A glutamate on a helix, facing a nanobody's tryptophan, lysine and arginine, was the most distinctive residue of the modelled binding site on the target, an ABM domain-containing protein from the fungal family Botryosphaeriaceae. All structures and effects described here came from a prediction model, not from measurement, and real binding may differ.

Target, possibly one domain of the full protein: MSGVTVIAVITPKAEHKAVALEGFSRLAAEVEKNEPDCTVFRIHETEEGEFVIFQQYKTKAAWEAHQNSEYSKKARASSEAAGGLAKEPSVKVFSSTGTAGFGPR

Starting nanobody: QVQLVESGGGLVQPGGSLRLSCVASGFTSSYDWMNWFRQAPGKEREFVAGVYKSDSTTYYADSVKGRFTVSRDDAKNTVYLQMNSLKPEDTGVYYCKRRDKYTAKSLWGQGTQVTVSS

Here is the predicted structure of the unmutated complex.
Amino acid sequence: MSGVTVIAVITPKAEHKAVALEGFSRLAAEVEKNEPDCTVFRIHETEEGEFVIFQQYKTKAAWEAHQNSEYSKKARASSEAAGGLAKEPSVKVFSSTGTAGFGPR
Amino acid sequence: QVQLVESGGGLVQPGGSLRLSCVASGFTSSYDWMNWFRQAPGKEREFVAGVYKSDSTTYYADSVKGRFTVSRDDAKNTVYLQMNSLKPEDTGVYYCKRRDKYTAKSLWGQGTQVTVSS
Repeated sequence: MSGVTVIAVITPKAEHKAVALEGFSRLAAEVEKNEPDCTVFRIHETEEGEFVIFQQYKTKAAWEAHQNSEYSKKARASSEAAGGLAKEPSVKVFSSTGTAGFGPR
Repeated sequence: QVQLVESGGGLVQPGGSLRLSCVASGFTSSYDWMNWFRQAPGKEREFVAGVYKSDSTTYYADSVKGRFTVSRDDAKNTVYLQMNSLKPEDTGVYYCKRRDKYTAKSLWGQGTQVTVSS
């Protein structure tokens, strides 16, 4: 079974940026505690203020379990209910191409 | 392909009620976050209410809590918005939306007009 890499791009309104980062930190803590098959969950920020959440999962099933978790669903619903996003979220799910590129040496 | 069609909008006096419906065709189970948005002229589209298919948990914007109820009928692939105690500020085009739980891709309906005026 092949691992899955996921990039989620979430763009809060400027006035909600600090609150959004707090929410991502709480989400990351839940993932670290409850999802041993999520091997990477890192929040990054572009110069334009978009948050990029880079994720890796051992299997597609692990990714699906993450998306179905109560804390993930609550985080998504709360951000929309608060009116806190400047753009629709974007999620890309990746498979390995096998041999192209290189990883950590 | 999933298509979403709203109905049930109209003109109503303050204090009145309307029930909106959103029927989906071509539905897949991954579109599990189902919600309503509204947009008044010249304003941004805003969240109104939502419900998850998987567990029927509901969410509401503060401005509509206690007055609006979101519900669904899975057999008809339909999401409803019961709007009670309507106010002039509830005026706008109401859109239903579904969001894919894996890709975050959103599908939007065409909208139905709700006008609350005396």

Residues were numbered sequentially along each chain, not by an antibody scheme. The glutamate, the target's Glu80, formed a hydrogen bond with the nanobody's Trp33 and salt bridges with its Lys97 and Arg99. The nanobody's CDR2 loop lay near the target's helical Lys73 and Ala77, while CDR3 reached from the helix bearing Trp63 to the loop and strand running from Glu88 to Val91. Each variant carried one replacement in the nanobody and was compared with the parent sequence, meaning the best design up to that point.

The CDR3 replacement p.Tyr102Gln was expected to reduce affinity greatly. Tyr102 had packed against the target's Trp63 and Glu64, but with glutamine the complex could not be modelled reliably. A slim, polar side chain probably made a poor substitute for a broad ring beside the target's tryptophan.

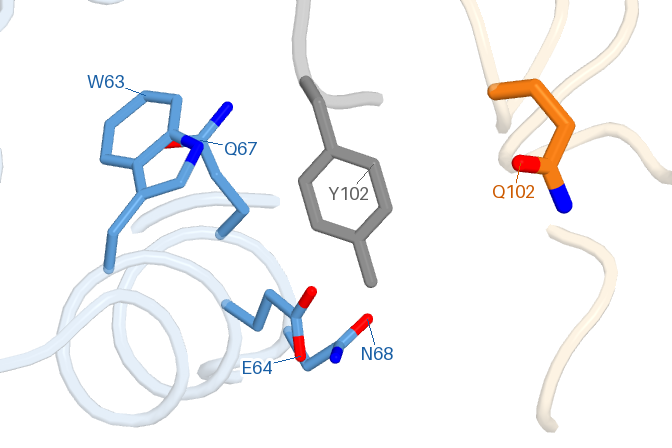
The p.Tyr102Gln variant laid onto the parent pose by target Trp63, Glu64, Gln67 and Asn68, with the old side chain gray, the new one orange and target residues blue. Throughout, dashed lines are the polar contacts of just the one model drawn; the discussion ignores those that don't recur across predictions.

In CDR2, p.Tyr52Trp was predicted to diminish binding sharply. The tyrosine had rested on the target's Lys73 and formed a hydrogen bond to its backbone, whereas the variant had no dependable pose. Tryptophan is also aromatic, but it is bulkier and lacks the hydroxyl, and either difference could have spoiled the fit.

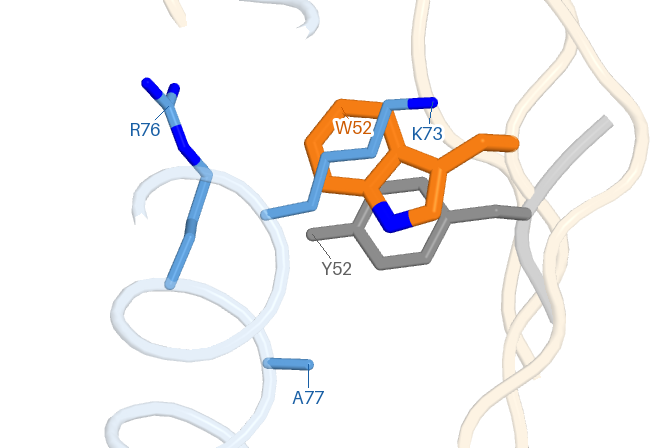
The p.Tyr52Trp replacement with target Lys73, Arg76 and Ala77.

The p.Thr103Phe variant was expected to be a weaker binder. Thr103, in CDR3, had only grazed the target's Val91, and phenylalanine left the binding mode uncertain. So slight an original contact did not explain the loss.

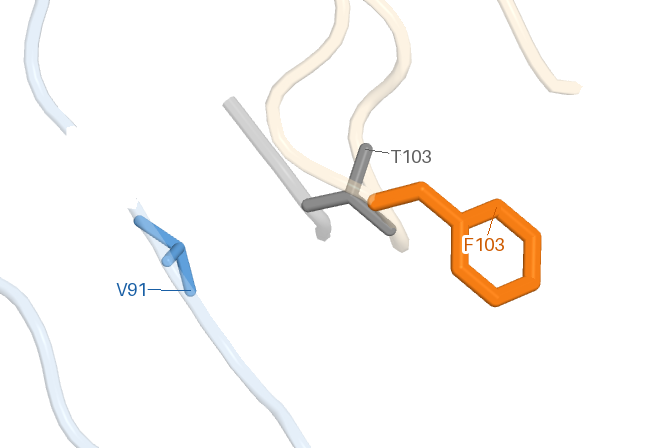
The p.Thr103Phe replacement beside target Val91.

A large fall in affinity was predicted for p.Lys101Thr. This CDR3 lysine had formed a backbone hydrogen bond with the target's Gln67, and had both packed against and hydrogen-bonded to the target's Asn68. No reliable pose emerged with threonine, whose short, branched side chain presumably could not reproduce the lysine's reach.

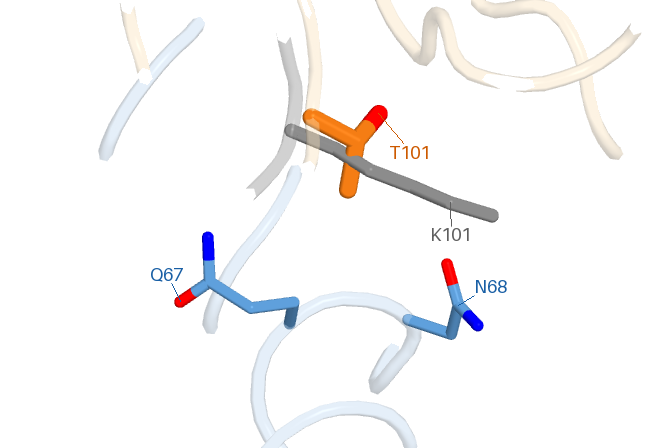
The p.Lys101Thr replacement with target Gln67 and Asn68.

With p.Asp55Glu, the nanobody was expected to be a much weaker binder. Asp55 of CDR2 had formed a salt bridge with the target's Lys73 while lying near the like charge of the target's Glu70. Glutamate kept the charge and added a methylene group, yet gave no trustworthy pose, suggesting that charge alone was not enough.

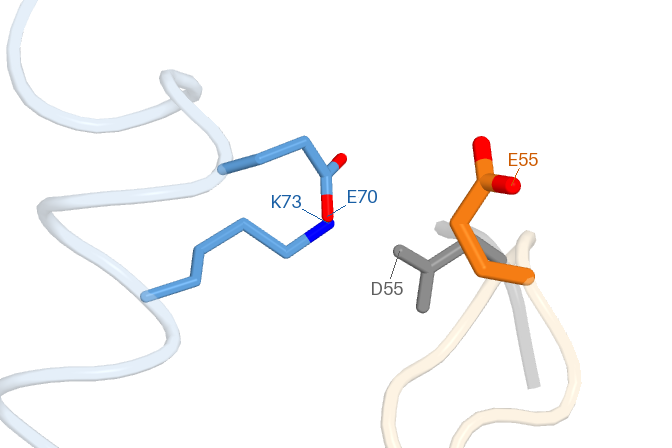
The p.Asp55Glu variant laid onto the parent pose by target Glu70 and Lys73.

Next door, p.Ser54Asp was predicted to leave binding essentially unchanged. The serine had formed a hydrogen bond with the target's Lys73, while aspartate only brushed that lysine and the target's Asn68. The added negative charge found no salt bridge, and the lost bond apparently mattered little. Serine was retained.

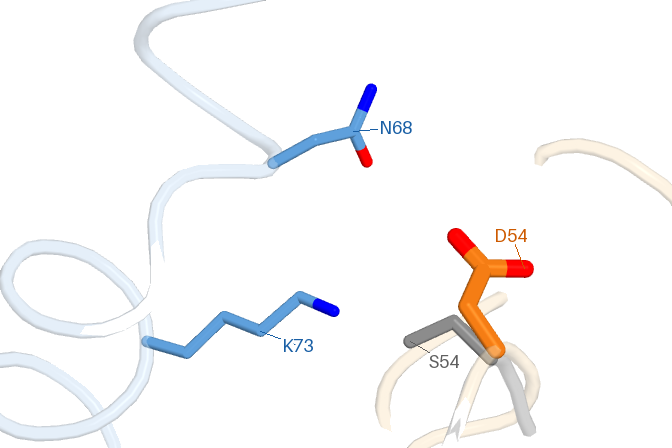
The p.Ser54Asp replacement with target Asn68 and Lys73.

The p.Tyr59Arg replacement was expected to reduce affinity severely. Tyr59, in CDR2, had lain against the target's Ala77, and with arginine the nanobody could not be placed with confidence. Alanine's small side chain exposes a shallow nonpolar patch on a helix, which a flat ring probably covered better than a flexible, charged chain.

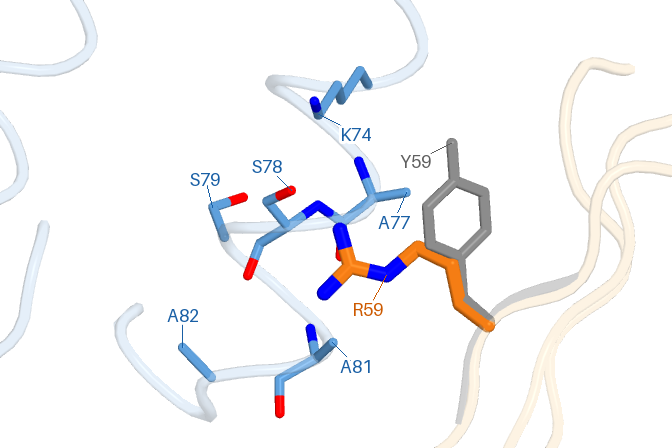
The p.Tyr59Arg variant laid onto the parent pose by target Lys74, Ala77, Ser78, Ser79, Ala81 and Ala82.

For p.Asp55Ser, a steep loss of binding was predicted. Serine removed both the attraction to the target's Lys73 and the possible repulsion from its Glu70, and no dependable pose remained. Since the longer acid had also fared badly, aspartate's particular combination of length and charge seemed to matter.

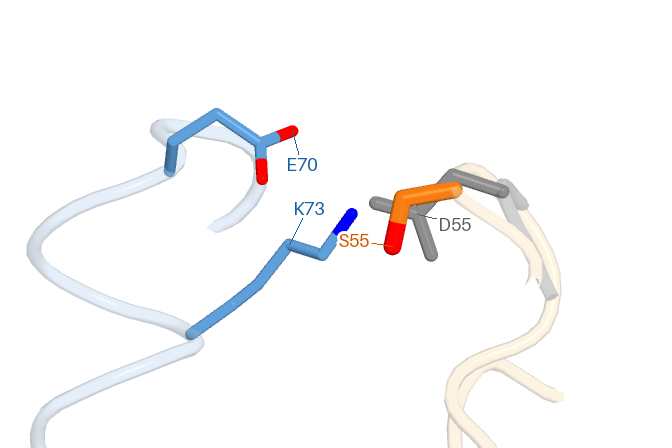
The p.Asp55Ser variant laid onto the parent pose by target Glu70 and Lys73.

The p.Tyr59Asp variant was expected to be a far weaker binder. It gave up the ring that had covered the target's Ala77, and its pose was uncertain. Side chains of both charges had now done poorly here, pointing to lost packing as the likely common cause.

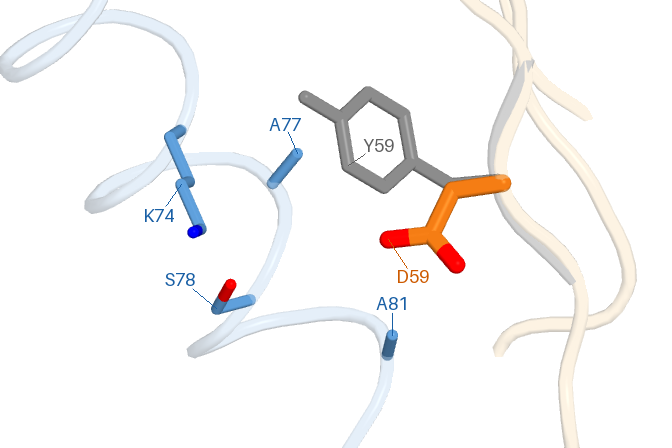
The p.Tyr59Asp variant laid onto the parent pose by target Lys74, Ala77, Ser78 and Ala81.

Back in CDR3, p.Lys101His was predicted to diminish binding greatly. The lysine's contacts with the target's Gln67 and Asn68 gave way to an unreliable pose. Histidine can form hydrogen bonds, but it is shorter, stiffer and mostly uncharged at neutral pH, which may have made it a poor stand-in.

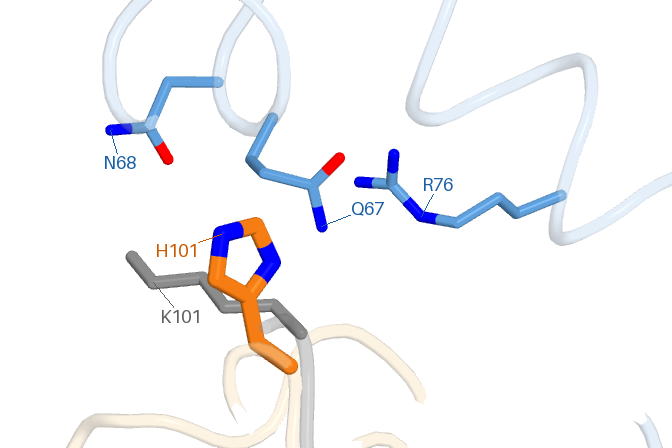
The p.Lys101His replacement with target Gln67, Asn68 and Arg76.

The p.Ala104Leu replacement was expected to enhance affinity. Like alanine, leucine at this CDR3 position packed against the target's Pro89 and Val91, and its larger aliphatic side chain probably covered these nonpolar residues more fully. The nanobody's Ser106 also gained a backbone hydrogen bond to the target's Glu88, as though the loop had settled more closely. This variant became the parent sequence.

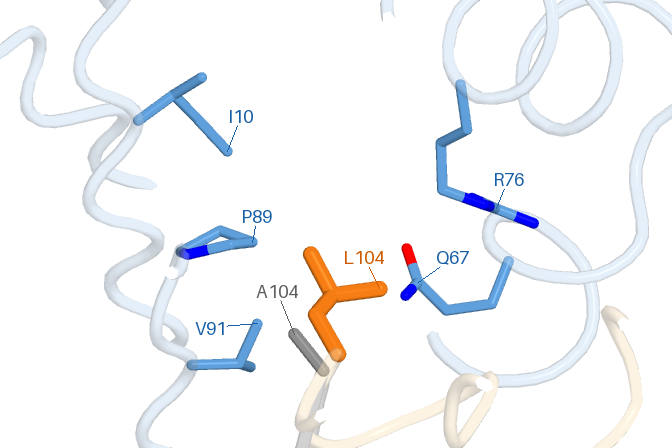
The p.Ala104Leu replacement with target Ile10, Gln67, Arg76, Pro89 and Val91.

At the same position, p.Leu104Phe was expected to make a much weaker binder. Leucine had fitted against the target's Pro89 and Val91, whereas phenylalanine gave no convincing pose. The patch seemed to have room for more than a methyl group but not for a rigid ring, and leucine stayed.

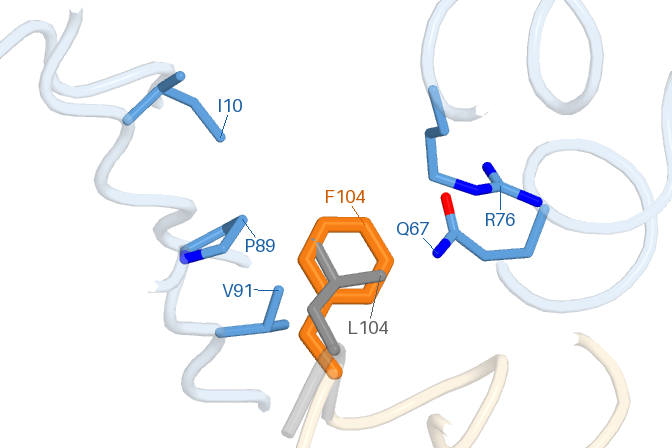
The p.Leu104Phe replacement with target Ile10, Gln67, Arg76, Pro89 and Val91.

Affinity was expected to drop sharply with p.Lys101Ser. The complex could not be modelled reliably, and serine offered neither the charge nor the long chain that had lain against the target's Asn68. As with threonine, a hydroxyl close to the backbone appeared insufficient.

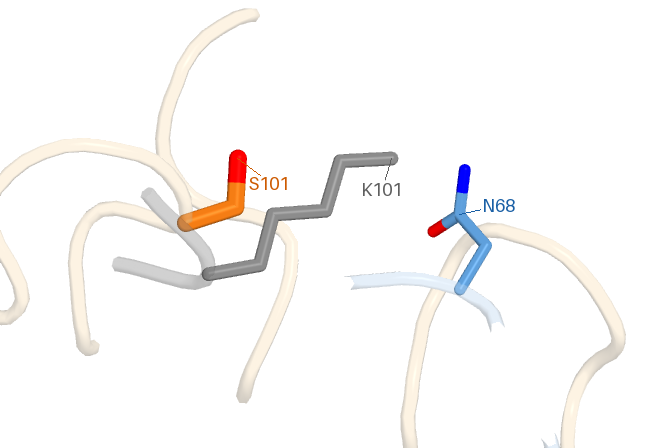
The p.Lys101Ser replacement beside target Asn68.

In CDR2, p.Ser54Gly was predicted to boost binding. The serine's hydrogen bond to the target's Lys73 disappeared and glycine made no persistent contact with the target, so the contacts did not explain the gain. Glycine permits backbone angles that serine and aspartate adopt less readily, and may have relaxed the loop. The new parent sequence carried Gly54 together with Leu104.

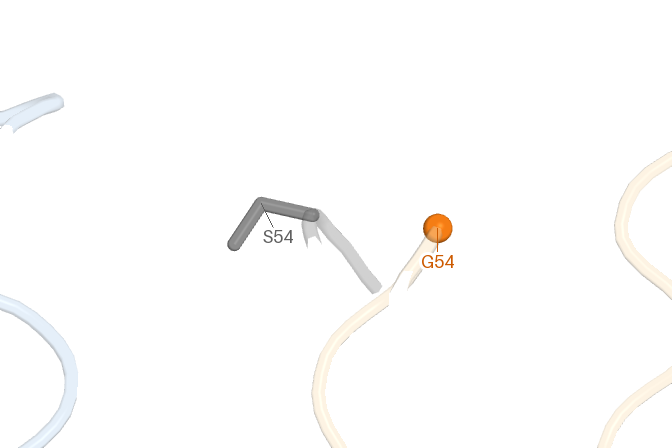
The p.Ser54Gly replacement, with the earlier nanobody laid onto the new pose and no target residue close enough to be drawn.

The p.Lys101Tyr variant was expected to be a far weaker binder. Although tyrosine is large and can form hydrogen bonds, it yielded no dependable pose in place of the lysine's contacts with the target's Gln67 and Asn68. Small polar side chains and rings had all fared poorly here, suggesting a need for lysine's flexible length, its positive charge, or both.

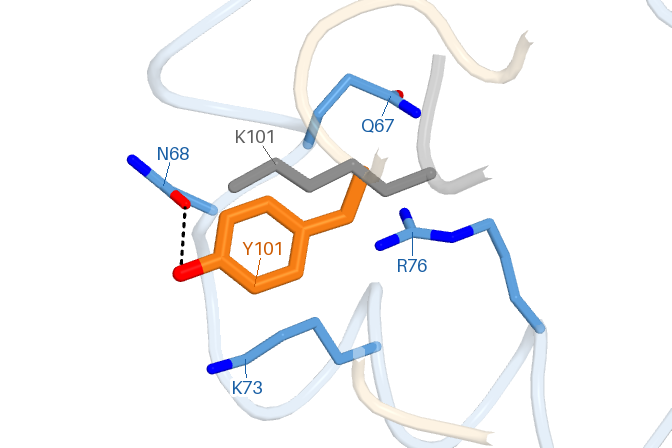
The p.Lys101Tyr replacement with target Gln67, Asn68, Lys73 and Arg76.

Further along CDR3, p.Ser106Gly was predicted to diminish binding substantially. Serine had formed hydrogen bonds to the target's Glu88 through both backbone and side chain, while glycine made only glancing contact. Elsewhere, the nanobody's Trp33 lost its bond to the target's Glu80, its Tyr59 left the target's Ala77, and its Tyr52 traded the target's Lys73 backbone for Glu70.

The nanobody's Asp32 gained packing on the target's Lys73, and its Asn35 gained a hydrogen bond to the target's Glu80, but these apparently did not compensate. Such widespread changes suggested that Ser106 had helped to hold the whole nanobody in position.

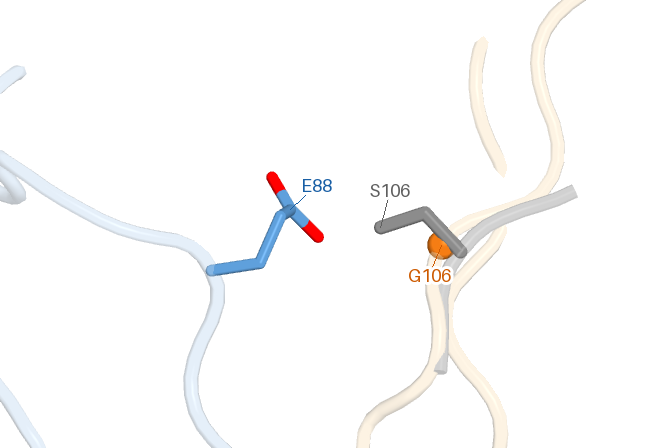
The p.Ser106Gly replacement beside target Glu88.

The CDR1 replacement p.Asn35Leu was expected to reduce affinity. Asparagine had scarcely reached the target's Glu80, whereas leucine packed against it, and the nanobody's Trp33 lost its hydrogen bond to that glutamate. A carboxylate is costly to bury without polar partners, so the added nonpolar contact was probably a poor exchange.

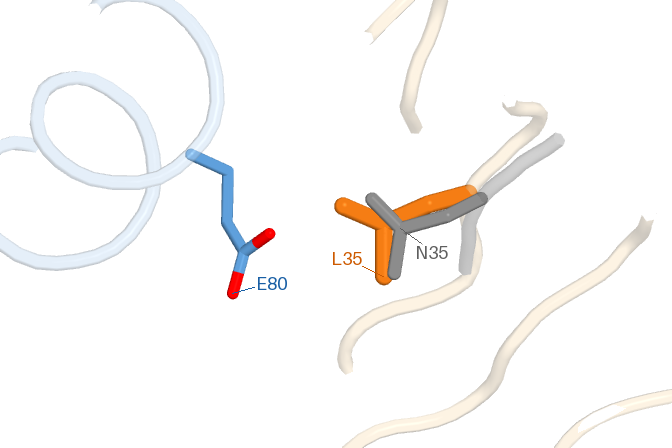
The p.Asn35Leu replacement beside target Glu80.

Also in CDR1, p.Trp33Phe was predicted to diminish binding. Tryptophan had packed on the target's Ala77 and donated a hydrogen bond to its Glu80. Phenylalanine packed against the target's Arg76, Ala77 and Glu80, but had no ring nitrogen to supply that bond.

The surrounding contacts shifted too. The nanobody's Tyr52 left the backbone of the target's Lys73 to bond with Glu70 and pack on Lys74, its Asp32 came to rest on the target's Lys73, and its Asp55 no longer lay near the target's Glu70. As with leucine at position 35, extra packing did not seem to repay the lost bond to the glutamate.

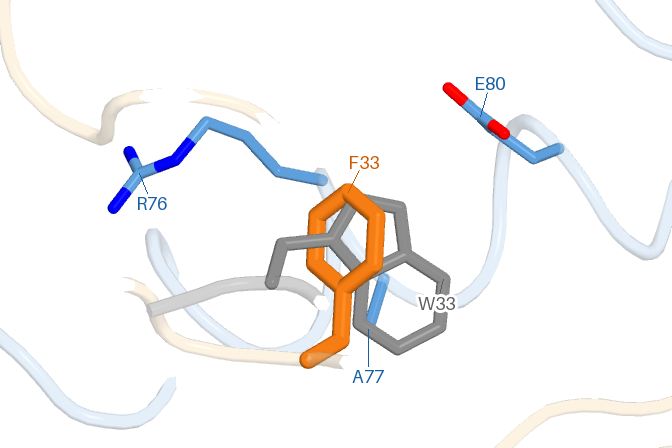
The p.Trp33Phe replacement with target Arg76, Ala77 and Glu80.

The best design overall was p.Ser54Gly/p.Ala104Leu. It was expected to be a much stronger binder than the starting nanobody, although its interface was modelled with only moderate confidence.

Final nanobody: QVQLVESGGGLVQPGGSLRLSCVASGFTSSYDWMNWFRQAPGKEREFVAGVYKGDSTTYYADSVKGRFTVSRDDAKNTVYLQMNSLKPEDTGVYYCKRRDKYTLKSLWGQGTQVTVSS

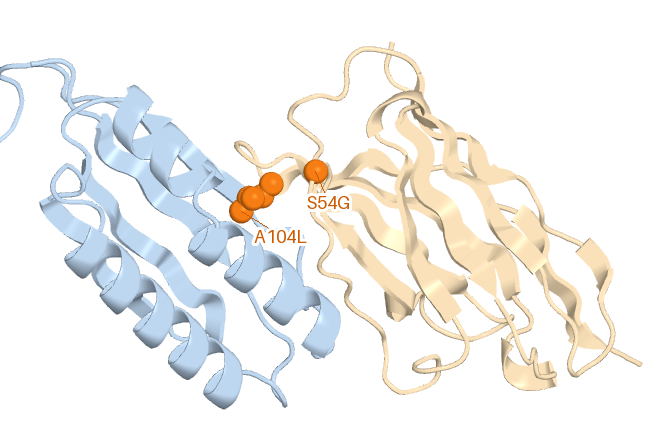
The whole final complex, with the target pale blue, the nanobody pale orange and the positions that differ from the start shown as orange spheres.

Taken together, the predictions favored a binder that surrounded the target's Glu80 with polar partners: a hydrogen bond from Trp33 and salt bridges from Lys97 and Arg99, with framework Phe37 and Phe47 packed alongside. Of these, only Trp33 was varied. Along the same helix, they favored tyrosines at binder positions 52 and 59 to cover the target's Lys73 and Ala77. Glycine was preferred at binder position 54 and aspartate at 55, although the latter's salt bridge was absent from the final model, leaving its role uncertain.

In CDR3, the predictions favored Lys101 and Tyr102 against the target's helix from Trp63 to Asn68, a medium-sized aliphatic Leu104 on the target's Pro89 and Val91, and Ser106 bonded to the target's Glu88. They argued against bulkier rings at binder positions 52, 103 and 104, charged side chains at 59, and any exchange of hydrogen bonds to the target's Glu80 for nonpolar packing.